How can a small helical protein hold on to a surface that mixes clusters of acidic side chains with arginines and exposed aromatic rings? Charged groups need partners to make up for the water they lose, while rings need nonpolar cover. That is the problem posed by this site on an inorganic diphosphatase from Bacilli.

Target sequence: MKFKERIFSGVIDRPVGFEDSFGNVYPINYGYIPELMGGDGEEQDVYIVSHDQQQPLEVFTGKLVAIIRRRDDIEDKWVLAPLDEKVNKDLIAEQTYFMEQYFDSWIEMVEENNDSSKGGYK

Starting 76-residue minibinder: MSREARAIARQYRQEIRDAAGMIRHVIRKLQEAIERGEDDSAEFRYLTRELRNYMRIGAELERGYAEFLAAEARLQ

Modelled complex:
């Protein structure tokens, strides 16, 4: 009820094992949500975070659970997770540190920002 | 431009943006160190080397992107 309004489908263009030009090897799947524009004029970037060991993917559908903000950057990163998981800030920090260590980042959890439909207590 | 070529172009643009962000972050850290009088520290020297490295990688990415686009233009 409270969280189902935030389901998105992403295209994975940096799957698990992808090595970028900086030498980072992606331990999780990363990609973007087609036709959803982010603050930088490109399609919205997403990390996939899960309690389960991830395999390389081409697509992923899940719930928005967090937004990662970076100081002095209009670009943010969304975090999607499987519909049947409850992920916390610590797991997100752990799985995104490989990249976010190079920035002054913080995590804003979405679960505490319930839509008002429900059941959520306020 | 084909779908495959657009995907490659997107990857270039994404890494170029990553380089720009890393450069901005390191410059801010260096500026803060100067303000604290720590511009002779081991951390300052490390950050200076990292800045140089990110600038080199960013320049290589920009060149590669330009060459990719030029090659795509010739294949049309």

All structures and binding outcomes here come from computation, and none has been measured. Each design is compared with the baseline, the best design so far. Target residues are marked as such; all others belong to the binder.

## Design 1: R10M/R24G

Would you keep the R10M/R24G variant or drop it?

Prediction: Drop it; modelled binding suffers. In helix 1, R10 forms salt bridges with target D13, E42, E43 and D45, whereas methionine retains only the packing against target Y32. G24 gives up a salt bridge to target D73. Lost charge pairing probably explains the decline, though the cost cannot be divided between the mutations.

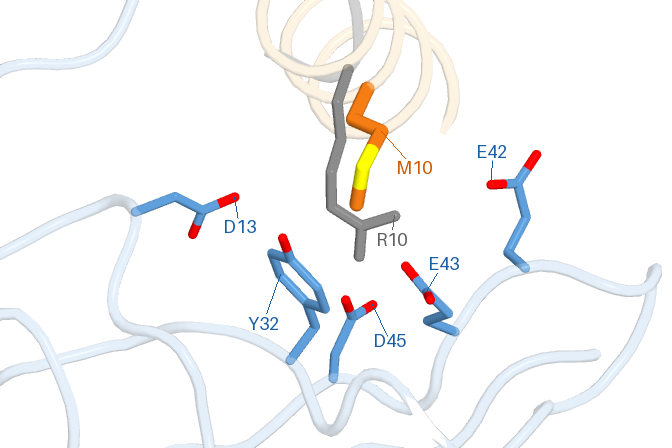
R10M near target D13, Y32, E42, E43 and D45, with the old side chain gray, the new one orange and target residues blue. Dashes in these pictures mark polar contacts in a single prediction; only those that persist from model to model count as bonds in the text.

## Design 2: I57N

Would the I57N variant outcompete the baseline for the target?

Prediction: No, it would be expected to lose by a wide margin. I57 reaches from helix 2 to rest against target F22. Asparagine still meets that ring, and L61 joins it, but a polar amide is probably a poor substitute for hydrocarbon against an aromatic surface.

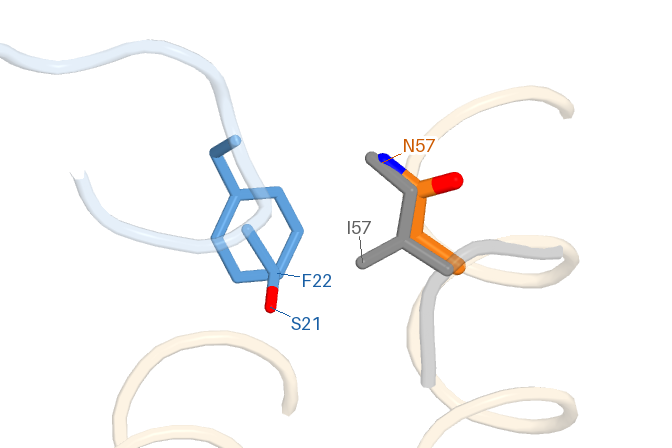
I57N beside target S21 and F22.

## Design 3: A19F/R24H

Suppose A19F/R24H were present. Would this become a poorer binder?

Prediction: Yes, a far poorer one in the model. F19 lies against target F22, as alanine does, while H24 loses the salt bridge to target D73. Along the same helix, M22 and H25 both come away from target F103. The bulky new ring may disturb the fit, but neither mutation is tested alone.

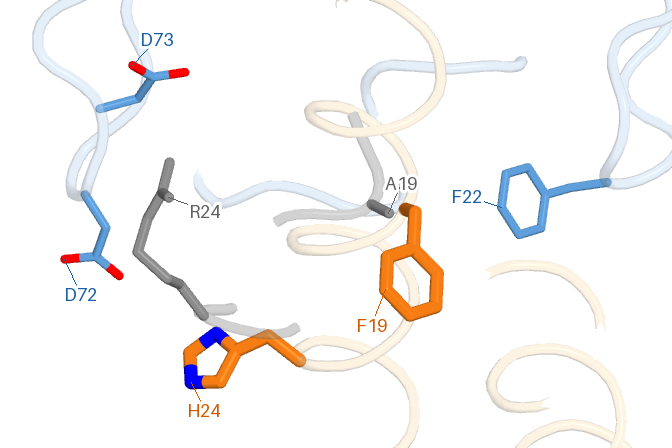
A19F/R24H with target F22, D72 and D73.

## Design 4: Q14I

Is Q14I a mutation to keep or to drop?

Prediction: Keep it; computed binding improves. Q14, in helix 1, lies against target R14 and hydrogen-bonds to target Y30 and D45. Isoleucine keeps only the packing, while nearby R10 gains a hydrogen bond to the backbone of target G31. Glutamine's bonds may scarcely repay the cost of removing water from its amide. Q14I enters the baseline.

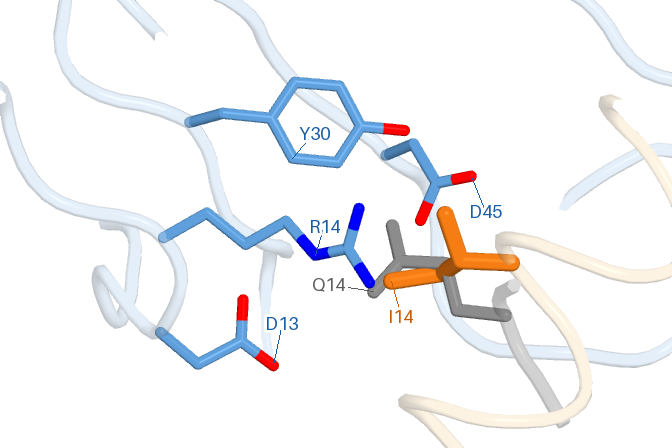
Q14I among target D13, R14, Y30 and D45.

## Design 5: G21E/L61V

Would G21E/L61V beat the baseline in a contest for the target?

Prediction: No, it is predicted to lose badly. G21, in helix 1, only grazes target Y102 and F103. Glutamate gains a salt bridge to target R70 but sits close to the acidic target residues D73 and E75. In helix 2, V61 loses leucine's faint contact with target F22. Crowding and repulsion at position 21 are plausible causes, although valine may contribute.

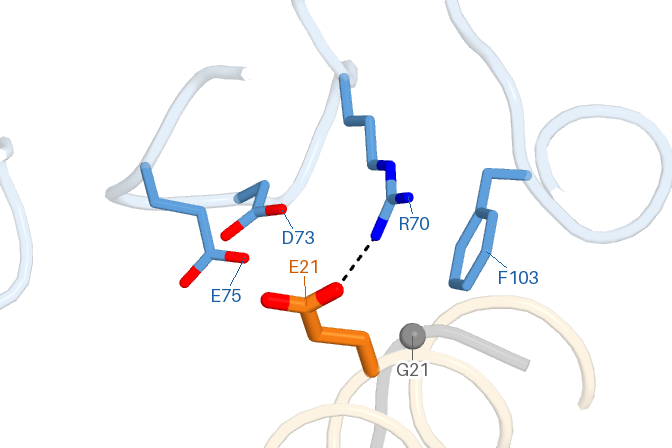
G21E with target R70, D73, E75 and F103.

## Design 6: R17I

Suppose the binder carried R17I. Would it bind less well?

Prediction: No, modelled binding is about as good as before. R17, in helix 1, pairs with target D40 and D45 but also lies near the positive target K77. Isoleucine merely brushes target R70, D73 and F103. Relief from repulsion may offset the lost salt bridges. The baseline keeps R17.

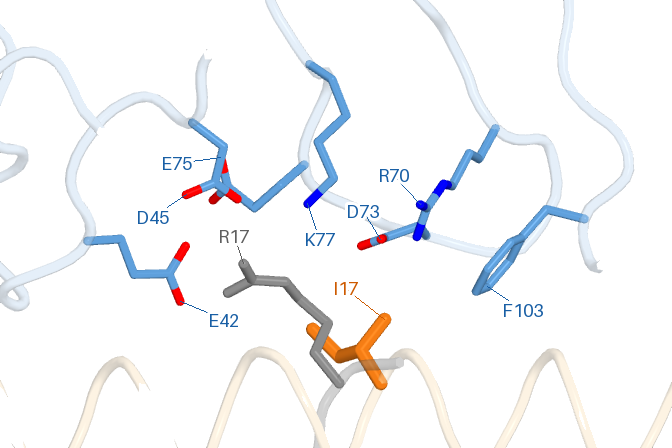
R17I amid target D45, R70, D73, K77 and F103.

## Design 7: Q11L

Would you retain Q11L or discard it?

Prediction: Discard it; predicted binding weakens. Q11, in helix 1, hydrogen-bonds to target D13 and R14. Leucine rests against target D13, but its side chain can make neither bond. Salt bridges gained elsewhere apparently do not compensate, suggesting that this glutamine's polar contacts are worth more than those at position 14.

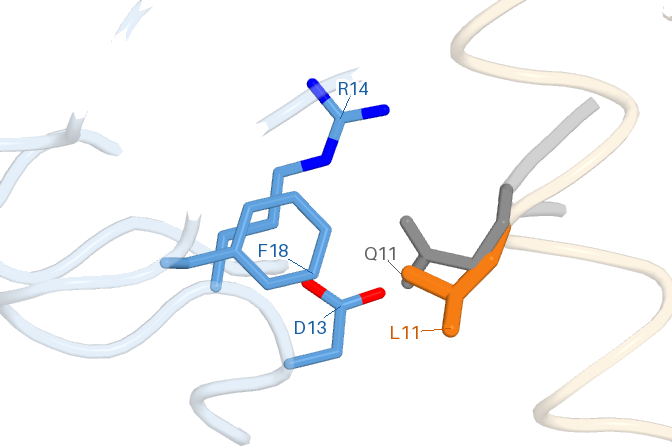
Q11L near target D13, R14 and F18.

## Design 8: M22I/H25S

Would the M22I/H25S variant outcompete the baseline?

Prediction: No, it would plausibly fall far behind. In helix 1, M22 spans target F22, Y102 and F103, but isoleucine reaches only the tyrosine. H25 lies against target Y102 and F103 and hydrogen-bonds to target D104; serine offers just a bond to the backbone of target Y102. Together the mutations strip cover from the aromatic patch, the likely source of the loss.

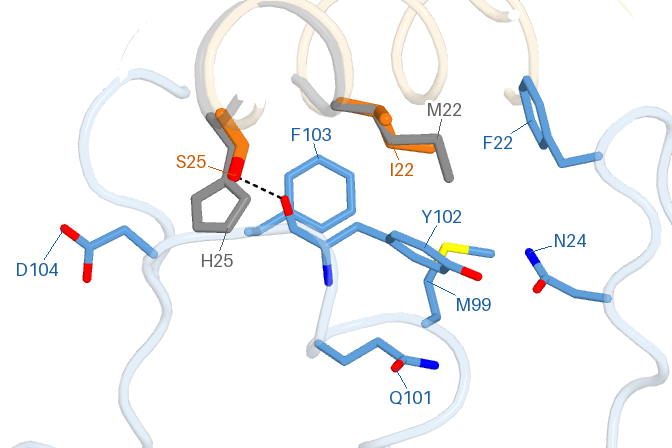
M22I/H25S facing target F22, Y102, F103 and D104.

## Design 9: R52A/E72Q

With R52A/E72Q in place, would this be a poorer binder?

Prediction: No, a better one by computation. Neither helix 2 position has a lasting contact with the target, before or after. R13 gains a salt bridge to target E43, but the contacts do not explain how the mutations help or which one matters. Both join Q14I in the baseline.

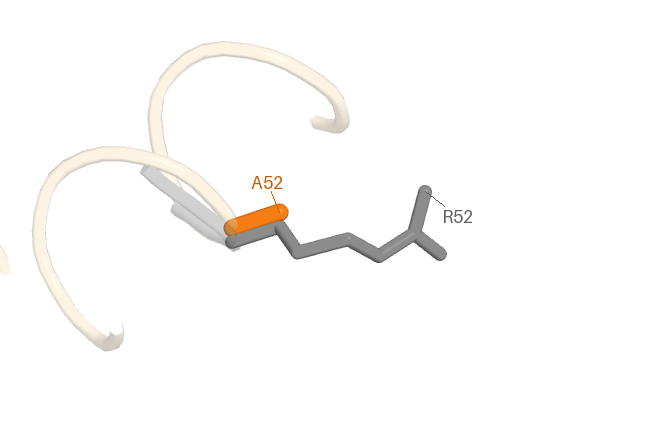
R52A, with no target residue near enough to be drawn.

## Design 10: G58A

Should G58A be kept or dropped?

Prediction: Drop it; binding is expected to suffer. Neither glycine nor alanine at this helix 2 position steadily engages the target. Alanine usually favors a helix more than glycine does, yet that rule is no guide here, and the contacts leave the result unexplained.

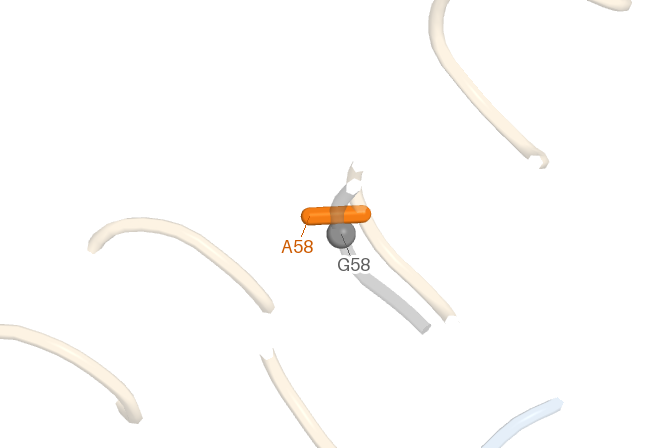
G58A, with no target residue within drawing range.

## Design 11: A19G

Would A19G win out over the baseline for the target?

Prediction: Plausibly not; they look evenly matched. Removing the methyl group in helix 1 leaves only a glancing contact with target F22. Elsewhere, R17 loses its salt bridge to target D45 and R24 gains one to target D72. The methyl seems dispensable, but with nothing gained overall, A19 stays.

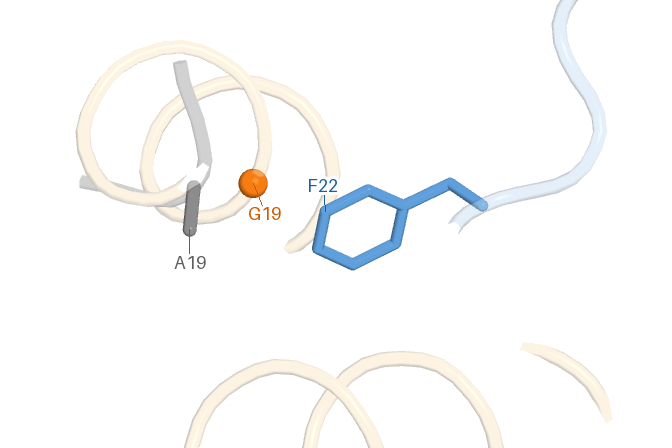
A19G beside target F22.

## Design 12: R10E

Suppose R10E were introduced. Would binding be poorer?

Prediction: Yes, far poorer in the model. R10 forms salt bridges with target D13 and D45, lies against target Y32 and bonds to the backbone of target G31. Glutamate loses all of this and puts negative charge near target E42 and D45. Attraction seemingly turns to repulsion, which fits Design 1 in suggesting that this spot wants a cation.

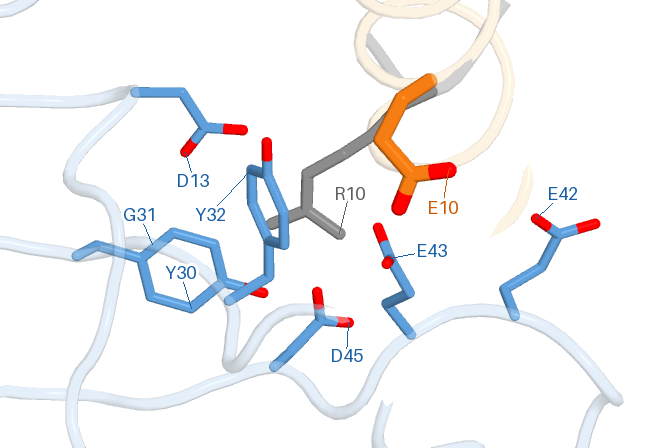
R10E among target D13, G31, Y32, E42 and D45.

## Design 13: G21S

Would you keep the G21S variant or let it go?

Prediction: Let it go; computed binding falls sharply. Where glycine hardly meets the target, serine hydrogen-bonds to target D73 and presses against target F103. Farther along the helix, however, R10 and R13 lose contacts. As may also happen in Design 5, a side chain here could keep the helix from settling into place, even without a charge.

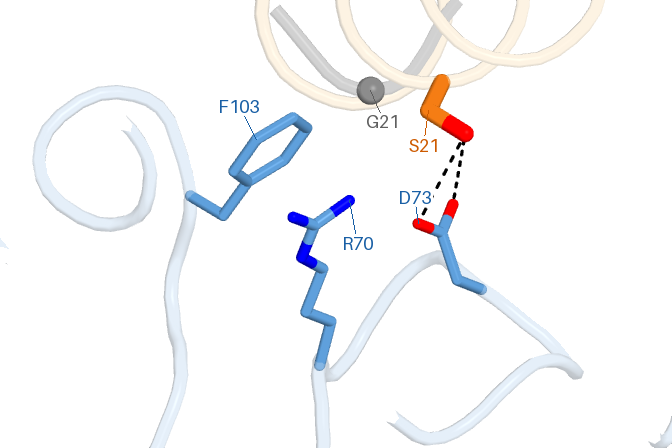
G21S with target R70, D73 and F103.

## Design 14: Y54V

Would the Y54V variant outcompete the baseline?

Prediction: Probably not; the two are modelled as about equal. Y54, in helix 2, leans on target F22, which the shorter valine scarcely reaches. H25 gains a hydrogen bond to the backbone of target Q101. The tyrosine's contact appears either minor or readily offset. The baseline retains Y54.

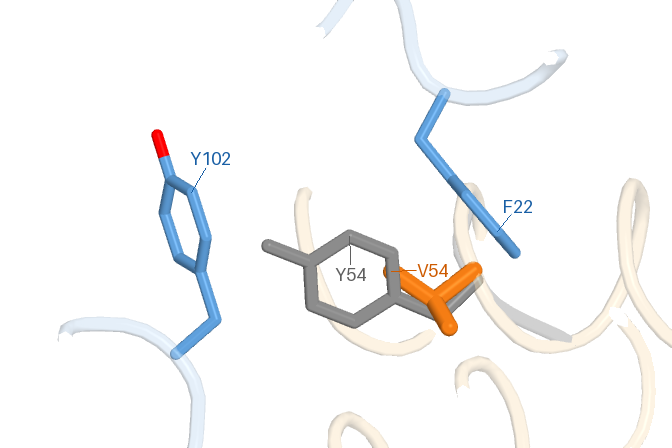
Y54V near target F22 and Y102.

## Design 15: D18E

If D18E were present, would the binder hold the target less well?

Prediction: Yes, it is predicted to be weaker. D18, in helix 1, pairs with target R70 and nestles against target F22 and F103. Glutamate instead reaches target R14, Y26 and M99, while M22 and H25 also lose touch with target F103. The charge is unchanged, so the extra length probably spoils the fit against the rings.

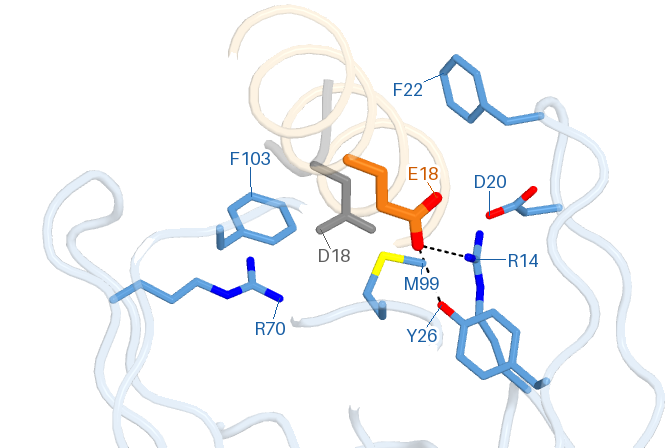
D18E amid target R14, F22, Y26, R70, M99 and F103.

## Design 16: E15M

Would you adopt E15M or drop it?

Prediction: Drop it; modelled binding suffers greatly. E15, in helix 1, forms a salt bridge with target R14 and hydrogen-bonds to both the side chain and backbone of target S21. Methionine only skims this region. The polar network apparently far outweighs any repulsion between glutamate and nearby target D20.

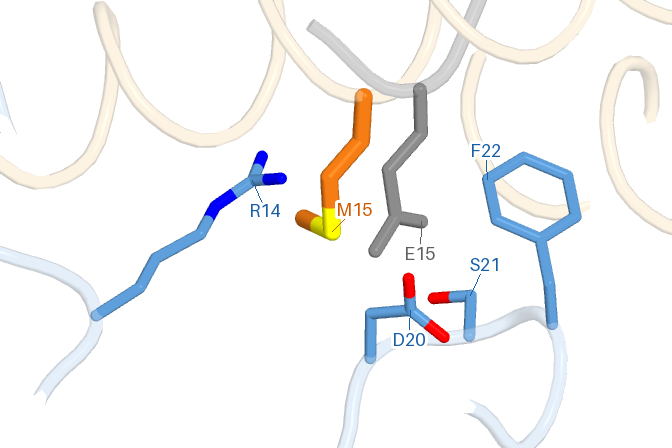
E15M beside target R14, D20, S21 and F22.

## Design 17: R13P/R28K

Would R13P/R28K prevail over the baseline?

Prediction: No, it is expected to lose heavily. P13 gives up the salt bridge to target E43, and proline, lacking a backbone NH, may distort helix 1. K28 keeps a positive charge but loses arginine's packing against target R71 and its salt bridge to target D104. Either mutation, or both, could be responsible.

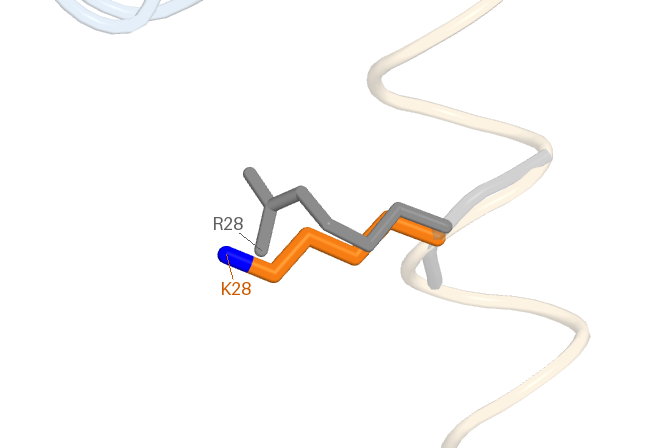
R28K, with the old binder overlaid on the new pose and no target residue close enough to draw.

## Design 18: Q11Y

Suppose Q11Y were present. Would this become a poorer binder?

Prediction: Yes, a poorer one as computed. Tyrosine rests against target F18 and hydrogen-bonds to target S21, abandoning glutamine's bonds to target D13 and R14. As with leucine, the new contacts seem not to replace what the amide provides. Q11 stays.

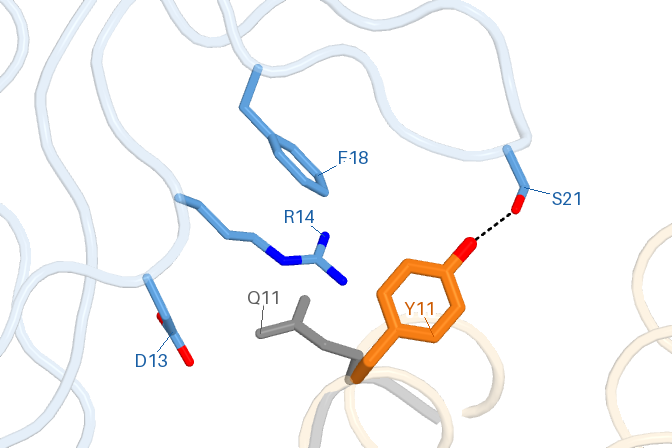
Q11Y with target D13, R14, F18 and S21.

## What this target wants

The best design overall is Design 9, which carries Q14I/R52A/E72Q. It is predicted to bind far better than the starting design, and its interface is modelled with confidence.

Final sequence: MSREARAIARQYRIEIRDAAGMIRHVIRKLQEAIERGEDDSAEFRYLTRELANYMRIGAELERGYAEFLAAQARLQ

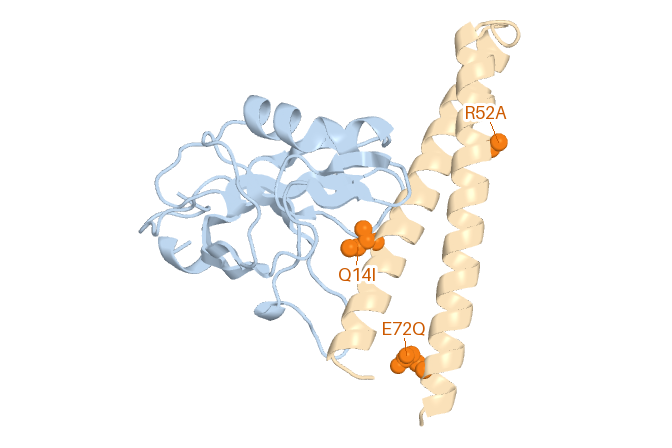
The final complex, with the target pale blue, the binder pale orange and the side chains of Q14I/R52A/E72Q as orange spheres.

The predictions favor an interface carried mainly by helix 1. Near its start they favor specific polar partners: arginine at 10 for target D13 and D45, glutamine at 11 for target D13 and R14, and glutamate at 15 for target R14 and S21. Between them, position 14 does better with nonpolar isoleucine.

Farther along, they favor close cover of target F22, Y102 and F103: short aspartate at 18, a small residue at 19, glycine at 21 and, from helix 2, a hydrophobic side chain at 57. M22 and H25 also look worth preserving, as do R13 and R28, though the evidence comes from paired mutations. Positions 17 and 54 tolerate the nonpolar replacements tried. Away from the interface, G58 and the A52/Q72 pair are favored for reasons that remain unclear.

The predictions argue against negative charge at 10, a side chain at 21, a longer acid at 18, a polar amide at 57, and trading the hydrogen bonds at 11 or 15 for hydrophobic bulk.